# Reading a minibinder's interface with an archaeal DUF4325 protein

Our target is a DUF4325 domain-containing protein from Archaea: MLTSIHKKKKIQLAEFISKNLLLRNSADELFNHINNLKTNKITIDFDRIQSVTRAFTHQYLINKKKSNKNIIDSNISPHVKNMFDLIEKTKSASQEVNIY

We start from this 87-residue minibinder: SEEEVRRTERELLELFRKAFRSNRDKLRELGVDVEGDGEEDEQLEEYFKELLDNTDPEDLEDLKKLIEEGGFIDIIEQLIRAARRSQ

Here is the predicted structure of the unmutated complex.
């Protein structure tokens, strides 16, 4: 009996939301669910994701940063990773301006 | 170009309207009141316009392909979920 297995949660985005990640609201709904889980270590599985918008990606990364959970992204395709990197670069530039 | 973006947005809105009219049976299965004088139709179209406004130009062609290739119902399901959360 492996107690560490019971403390992990995996969410498949294609089933929880859609294969097409379009809306900021969908990222909010996802994190409302995540933040109410008892587990602290959550794997977000991007397997079978066909498309992702800038709006969804931006909100996802915001919500991930705000969450107290340990969020691990898995199975990110090169296409999705390029979108993440683009948005993260933009987000970092904005935060540099606000650094005191 | 801005002209190409505006043209693509107009094409998307018209495509949305045509797909909405063509999918009445599936929309009814989702609980959309397709016979109630179009008030829910107008609300969903407004949310679709908000989606377009928040979609980068590079994403517009992918959204068009999604609607054309049978993803319309998936878009509507996501818009309905979003609309019901704001109520």
């Amino acid at each position: 009996m492996l107690t560490s297995i019971h403390k992990k949660k995996k969410i498949q985005l294609a089933e929880f939301i859609s294969k097409n990640l379009l809306l900021r609201n969908s990222a909010d709904e996802l994190f409302n669910h995540i933040n109410n889980l008892k587990t602290n270590k959550i794997t977000i599985d991007f397997d079978r994701i066909q498309s992702v918008t800038r709006a969804f990606t931006h909100q996802y990364l915001i919500n991930k940063k705000k969450s107290n959970k340990n969020i691990i992204d898995s199975n990110i395709s090169p296409h999705v990773k390029n979108m993440f990197d683009l948005i993260e670069k933009t987000k970092s530039a904005s935060q540099e301006v606000n650094i005191y | 170009s801005e002209e190409e973006v505006r043209r693509t947005e107009r094409e998307l809105l018209e495509l949305f309207r045509k797909a909405f009219r063509s999918n009445r049976d599936k929309l009814r299965e989702l609980g959309v009141d397709v016979e109630g004088d179009g008030e829910e139709d107008e609300q969903l179209e407004e949310y679709f316009k908000e989606l377009l406004d928040n979609t980068d130009p590079e994403d517009l062609e992918d959204l068009k392909k999604l609607i054309e290739e049978g993803g319309f119902i998936d878009i509507i399901e996501q818009l309905i979920r979003a609309a019901r959360r704001s109520q």

The site runs along the target's I17 to N32, including a loop with the greasy L22 and L23, and takes in a second stretch, S51 to A55. The starting binder meets it mainly with helices 3 and 4. Every structure and effect we discuss comes from a prediction model, and real binding may differ.

We compare each mutant with the best so far, our working design. Mutations are always in the binder.

## 1. L66->H and Q78->P

Under L66->H and Q78->P, predicted binding is far worse, and the model cannot place the binder reliably. L66 normally rests against the target's N20 and L22, while Q78 touches L22 and hydrogen-bonds to S18 and the N20 backbone. Proline cannot make those bonds and tends to break helices, but either mutation could be responsible.

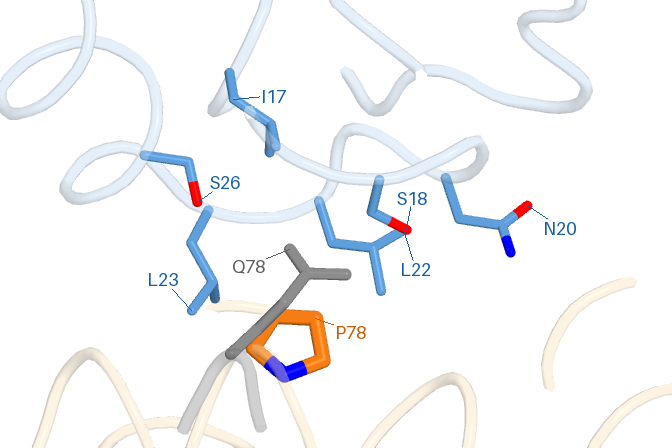
Q78->P near the target's S18, N20 and L22, with the old side chain gray, the new one orange and target residues blue. Throughout, dashed lines are the polar contacts of just the one model drawn; the discussion ignores those that don't recur across predictions.

## 2. L79->Y

L79->Y renders the binder far more potent in the prediction. Both side chains, on helix 4, only graze the target's L23, but the pose shifts. The binder's D53 and N54 now hydrogen-bond through their backbones to the target's R24, and N54 settles against L23. The benefit therefore seems indirect. This becomes our working design.

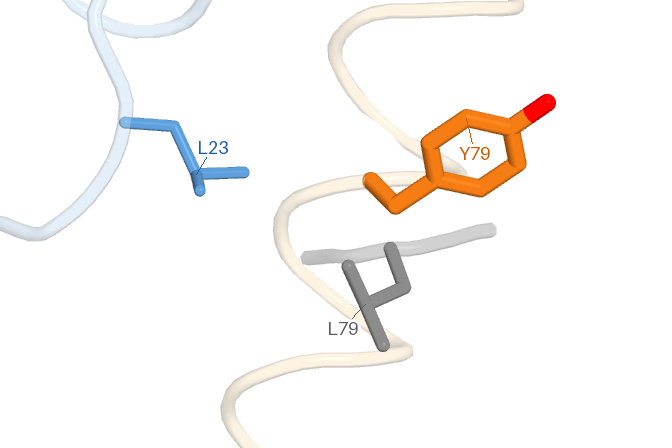
L79->Y beside the target's L23.

## 3. E9->Q

According to the prediction, E9->Q makes the binder far worse at holding the target, with no dependable pose. E9 sits on helix 1 and has no lasting contact with the target, so the contacts do not explain why removing its charge matters. We keep glutamate.

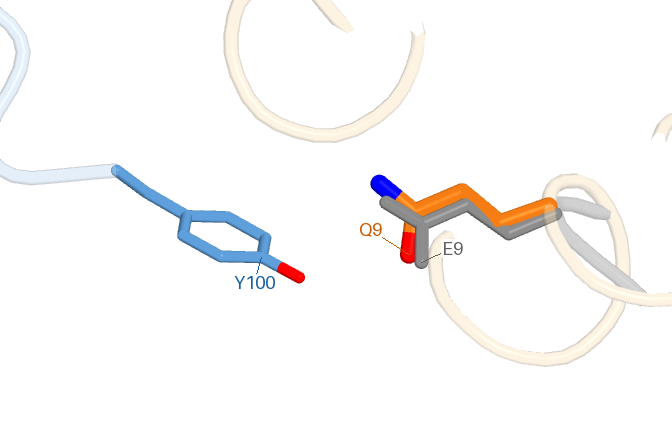
E9->Q, laid onto the earlier pose, with the target's Y100.

## 4. D59->F

Under D59->F, modelled binding is far worse, and the binder's placement becomes uncertain. Look at what D59 does on helix 3: it nestles against the target's T53 and R54 and hydrogen-bonds to the backbone of R54 and A55. A small carboxylate is a natural partner for backbone NH groups. Phenylalanine cannot make those bonds, which probably accounts for the loss.

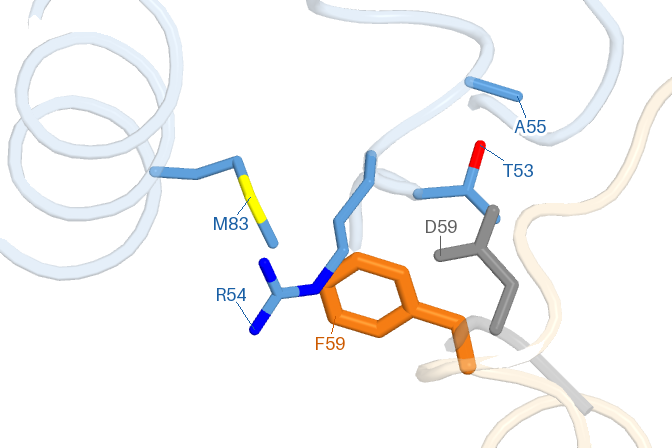
D59->F, laid onto the earlier pose, near the target's T53, R54 and A55.

## 5. L66->Q and R81->A

L66->Q with R81->A leaves the binder's predicted potency about the same. Glutamine keeps leucine's contact with the target's L22, touches N20 and hydrogen-bonds to S51. Alanine gives up arginine's bond to the I17 backbone and merely brushes E29. Elsewhere, the binder's D74 loses its bond to N20, and Q78 comes off L22. Gains and losses may cancel, and we keep the working design.

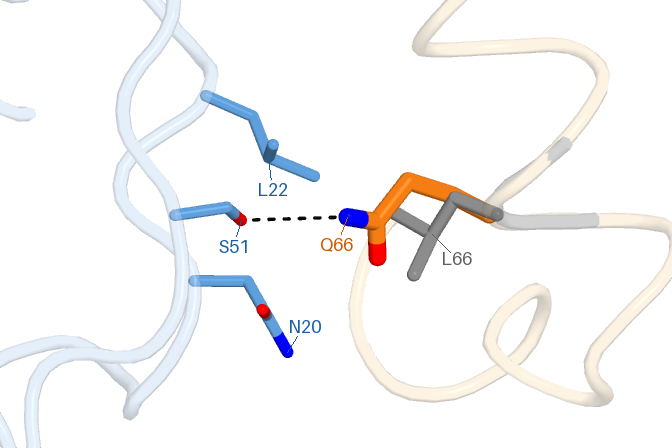
L66->Q among the target's N20, L22 and S51.

## 6. T55->Y

The model says T55->Y makes the binder far worse at holding the target, and it finds no convincing pose. T55 lies in a loop and hydrogen-bonds to the target's R24 through its backbone. Tyrosine has the same backbone atoms, so I suspect the large ring crowds the interface or reshapes the loop. Threonine stays.

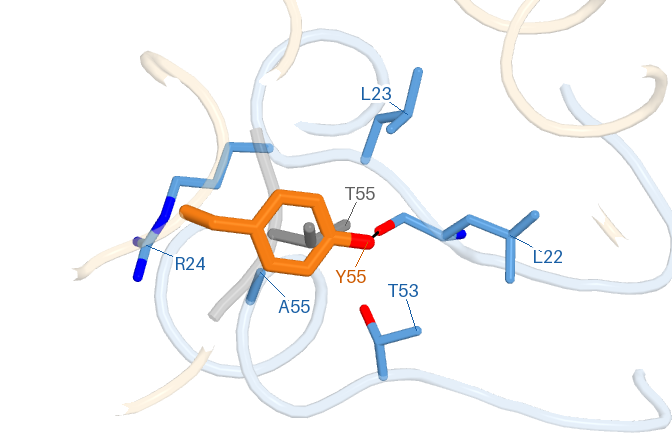
T55->Y near the target's L23, R24 and T53.

## 7. N54->Y

Under N54->Y, binding is expected to be far worse. Tyrosine, here on helix 2, keeps the backbone bond to the target's R24 and lies against L23, R24 and N25, while the binder's L51 also reaches L23. What disappears is asparagine's hydrogen bond to the N25 backbone. Extra packing apparently cannot replace that small, well-placed amide.

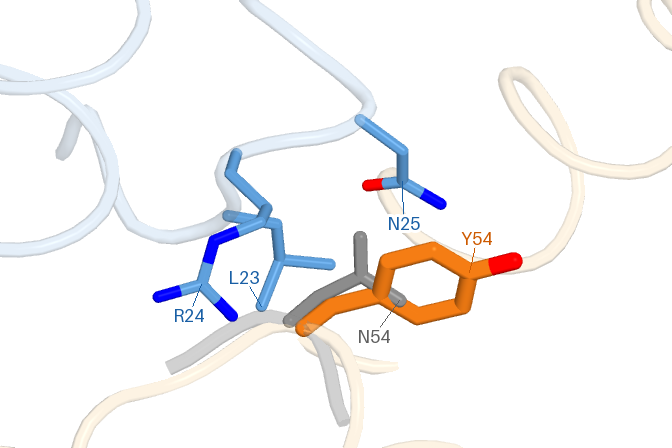
N54->Y against the target's L23, R24 and N25.

## 8. E9->G and L63->K

E9->G with L63->K renders the binder far less potent in the model, which settles on no clear pose. L63, on helix 3, lightly touches the target's L22, so lysine would bring a charge near a hydrophobic side chain. Glycine may also loosen helix 1. Since changing E9 alone is already costly, we cannot single out the lysine.

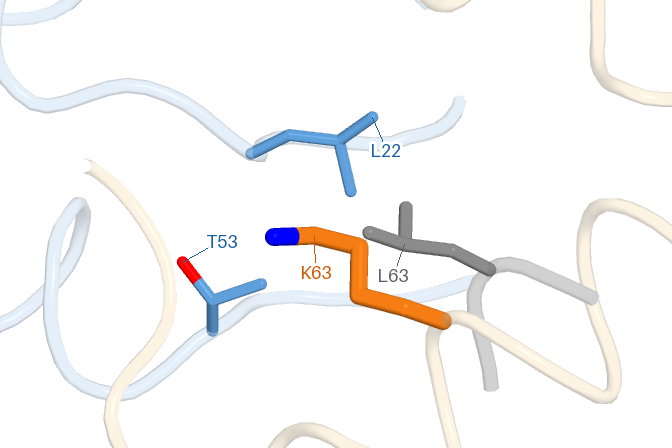
L63->K near the target's L22 and T53.

## 9. D59->W and R85->K

According to the prediction, D59->W with R85->K makes the binder far worse at holding the target, again without a reliable pose. R85, on helix 4, leans on the target's E29, and lysine preserves its charge. Tryptophan, like phenylalanine, removes the carboxylate that meets the R54 and A55 backbone. It is the likelier cause, although the pair cannot prove that.

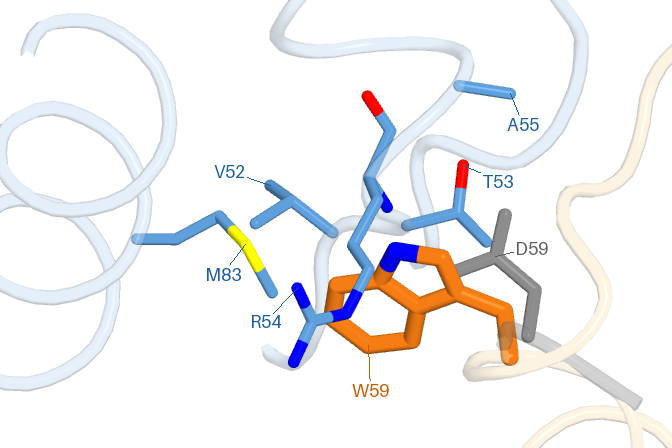
D59->W, laid onto the earlier pose, near the target's T53, R54 and A55.

## 10. R81->Q and A82->E

Under R81->Q and A82->E, computed binding is worse. Glutamate keeps alanine's contact with the target's N25 and adds hydrogen bonds to N25 and S26. But glutamine loses arginine's bond to the I17 backbone, only skimming F16 and I17, and the binder's Q78 slips off L22. The pair also makes helix 4 more negative near the target's acidic D28 and E29, which may outweigh the new bonds.

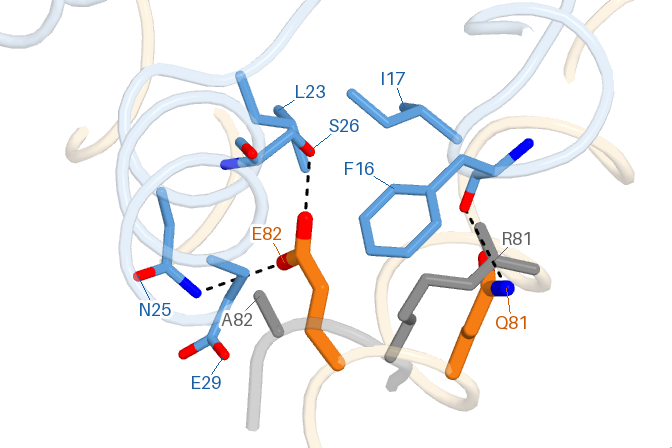
R81->Q and A82->E near the target's I17, N25, S26 and E29.

## 11. Q78->H

Q78->H renders the binder less potent, by the model's estimate. Glutamine lies against the target's I17, S18 and L22, bonding to S18 and the N20 backbone. Histidine keeps I17 but turns toward L23 and bonds to S26, while the binder's R85 gains a salt bridge with E29. The flexible amide's hold on the S18 and N20 loop seems to be worth more.

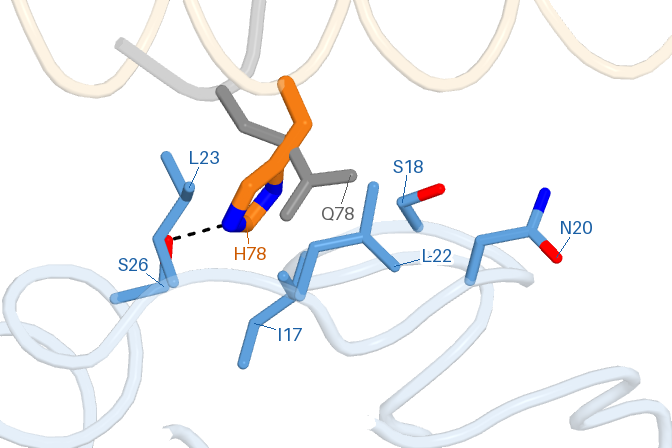
Q78->H among the target's I17, S18, N20, L22, L23 and S26.

## 12. D59->N and Q78->E

D59->N with Q78->E is predicted to make the binder far worse at holding the target, and no trustworthy pose emerges. Both mutations preserve shape while changing charge. Asparagine should be a weaker partner for the target's R54 and A55 backbone, and glutamate cannot donate hydrogen bonds to the S18 and N20 loop as glutamine can. Either could explain the result.

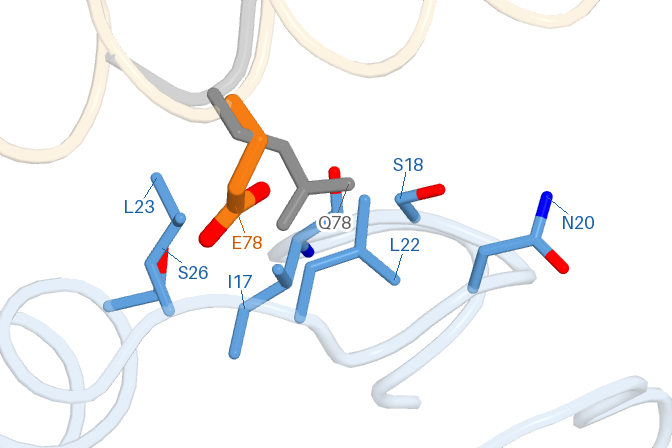
Q78->E, laid onto the earlier pose, near the target's S18, N20 and L22.

## 13. N54->I and A82->I

Under N54->I and A82->I, predicted binding is far worse. I82 adds contact with the target's E29 while still touching N25. I54, however, keeps only L23, and the backbone bonds from binder positions 53 through 55 to the target's R24 all vanish. The binder's D56 also leaves A55. That points toward position 54, though both mutations may contribute.

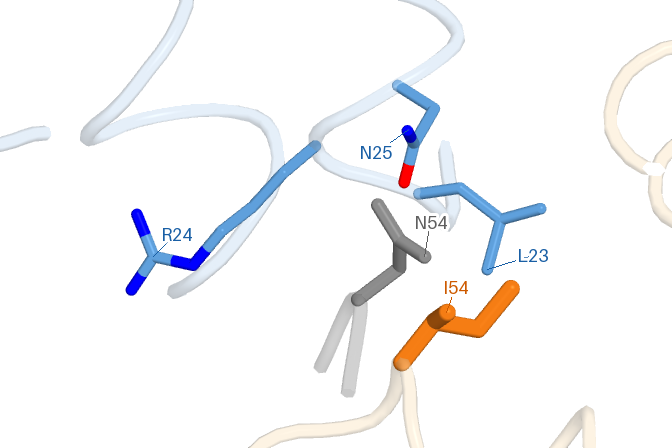
N54->I beside the target's L23, R24 and N25.

## 14. L44->I and D62->L

L44->I with D62->L renders the binder more potent in the prediction. Position 44, on helix 2, makes no sustained target contact before or after. On helix 3, leucine rests against the target's S51, where aspartate had no steady partner. That packing is a plausible source of the gain, but neither mutation is tested alone. We carry both into the working design.

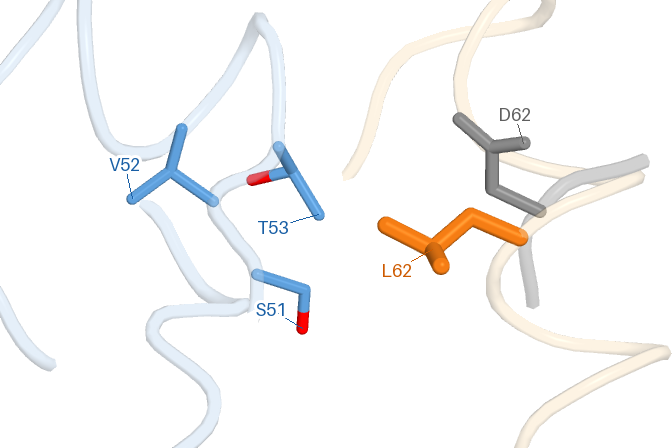
D62->L near the target's S51, V52 and T53.

## 15. A83->Y

According to the prediction, A83->Y leaves the binder about as good at holding the target. Alanine, on helix 4, only brushes the target's N25, and tyrosine finds no lasting contact at all. The ring presumably stays clear of the interface, so we keep alanine.

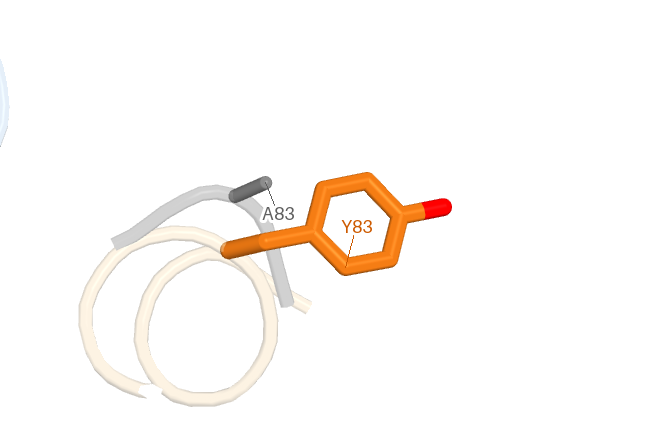
A83->Y, with no target residue close enough to be drawn.

## 16. Y79->T

Under Y79->T, modelled binding is better, and we keep it. Threonine, like tyrosine, just grazes the target's L23, so the changes lie with other binder residues. L62 reaches the target's T53, and Q78 gains contact with L23 and a hydrogen bond to S26. Meanwhile, N54 loses part of its hold on N25, and L66 leaves N20. An aromatic ring is evidently unnecessary here; position 79 may instead tune how the helices sit.

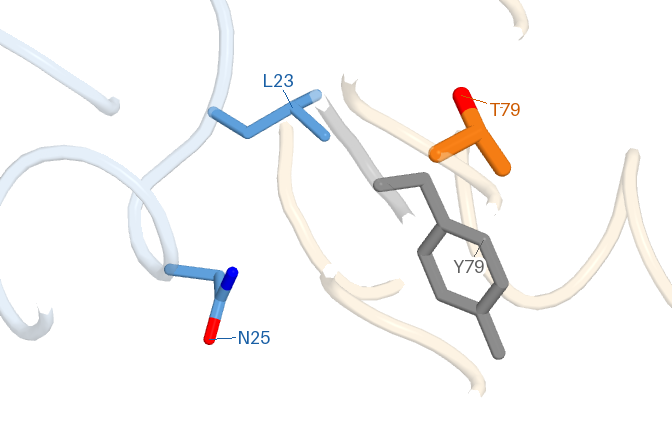
Y79->T near the target's L23 and N25.

## What this target wants

Our best design carries L44->I, D62->L and L79->T. It has a confidently modelled interface and far better predicted binding than the start: SEEEVRRTERELLELFRKAFRSNRDKLRELGVDVEGDGEEDEQIEEYFKELLDNTDPEDLELLKKLIEEGGFIDIIEQTIRAARRSQ

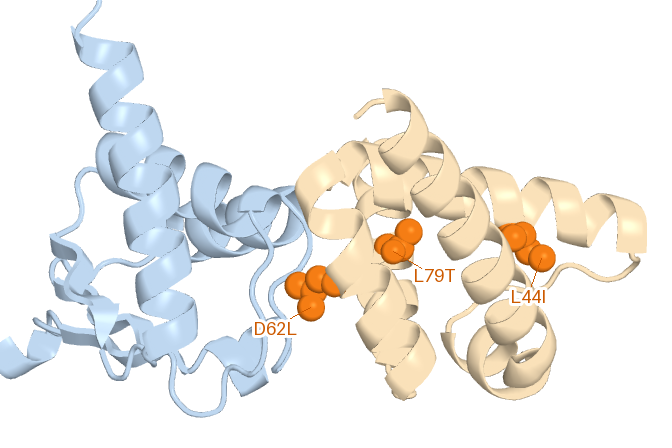
The final complex, with the target pale blue, the binder pale orange and side chains that differ from the start as orange spheres.

The predictions favor precise polar contacts around a modest hydrophobic patch. On the binder, keep aspartate at 59 for the target's R54 and A55 backbone, and glutamine at 78 for S18, S26 and the N20 backbone. Keep N54 and T55 too, so that positions 53 through 55 can offer their backbone to the target's R24.

The binder's L63, L66 and I75 cover the target's L22, although glutamine at 66 is tolerated alongside R81->A. Leucine at 62, introduced with I44, meets the target's S51 and T53. At 79, threonine does best of the residues tried. Around the edges, the binder's D56 pairs with the target's R24 and R54, its D74 bonds to S18 and N20, and its R81 and R85 pair with E29 and D28.

The predictions argue against aromatic rings at binder positions 54, 55 and 59, against replacing Q78, and tentatively against making 81 and 82 more acidic. They also favor leaving E9 alone, even though no target contact tells us why.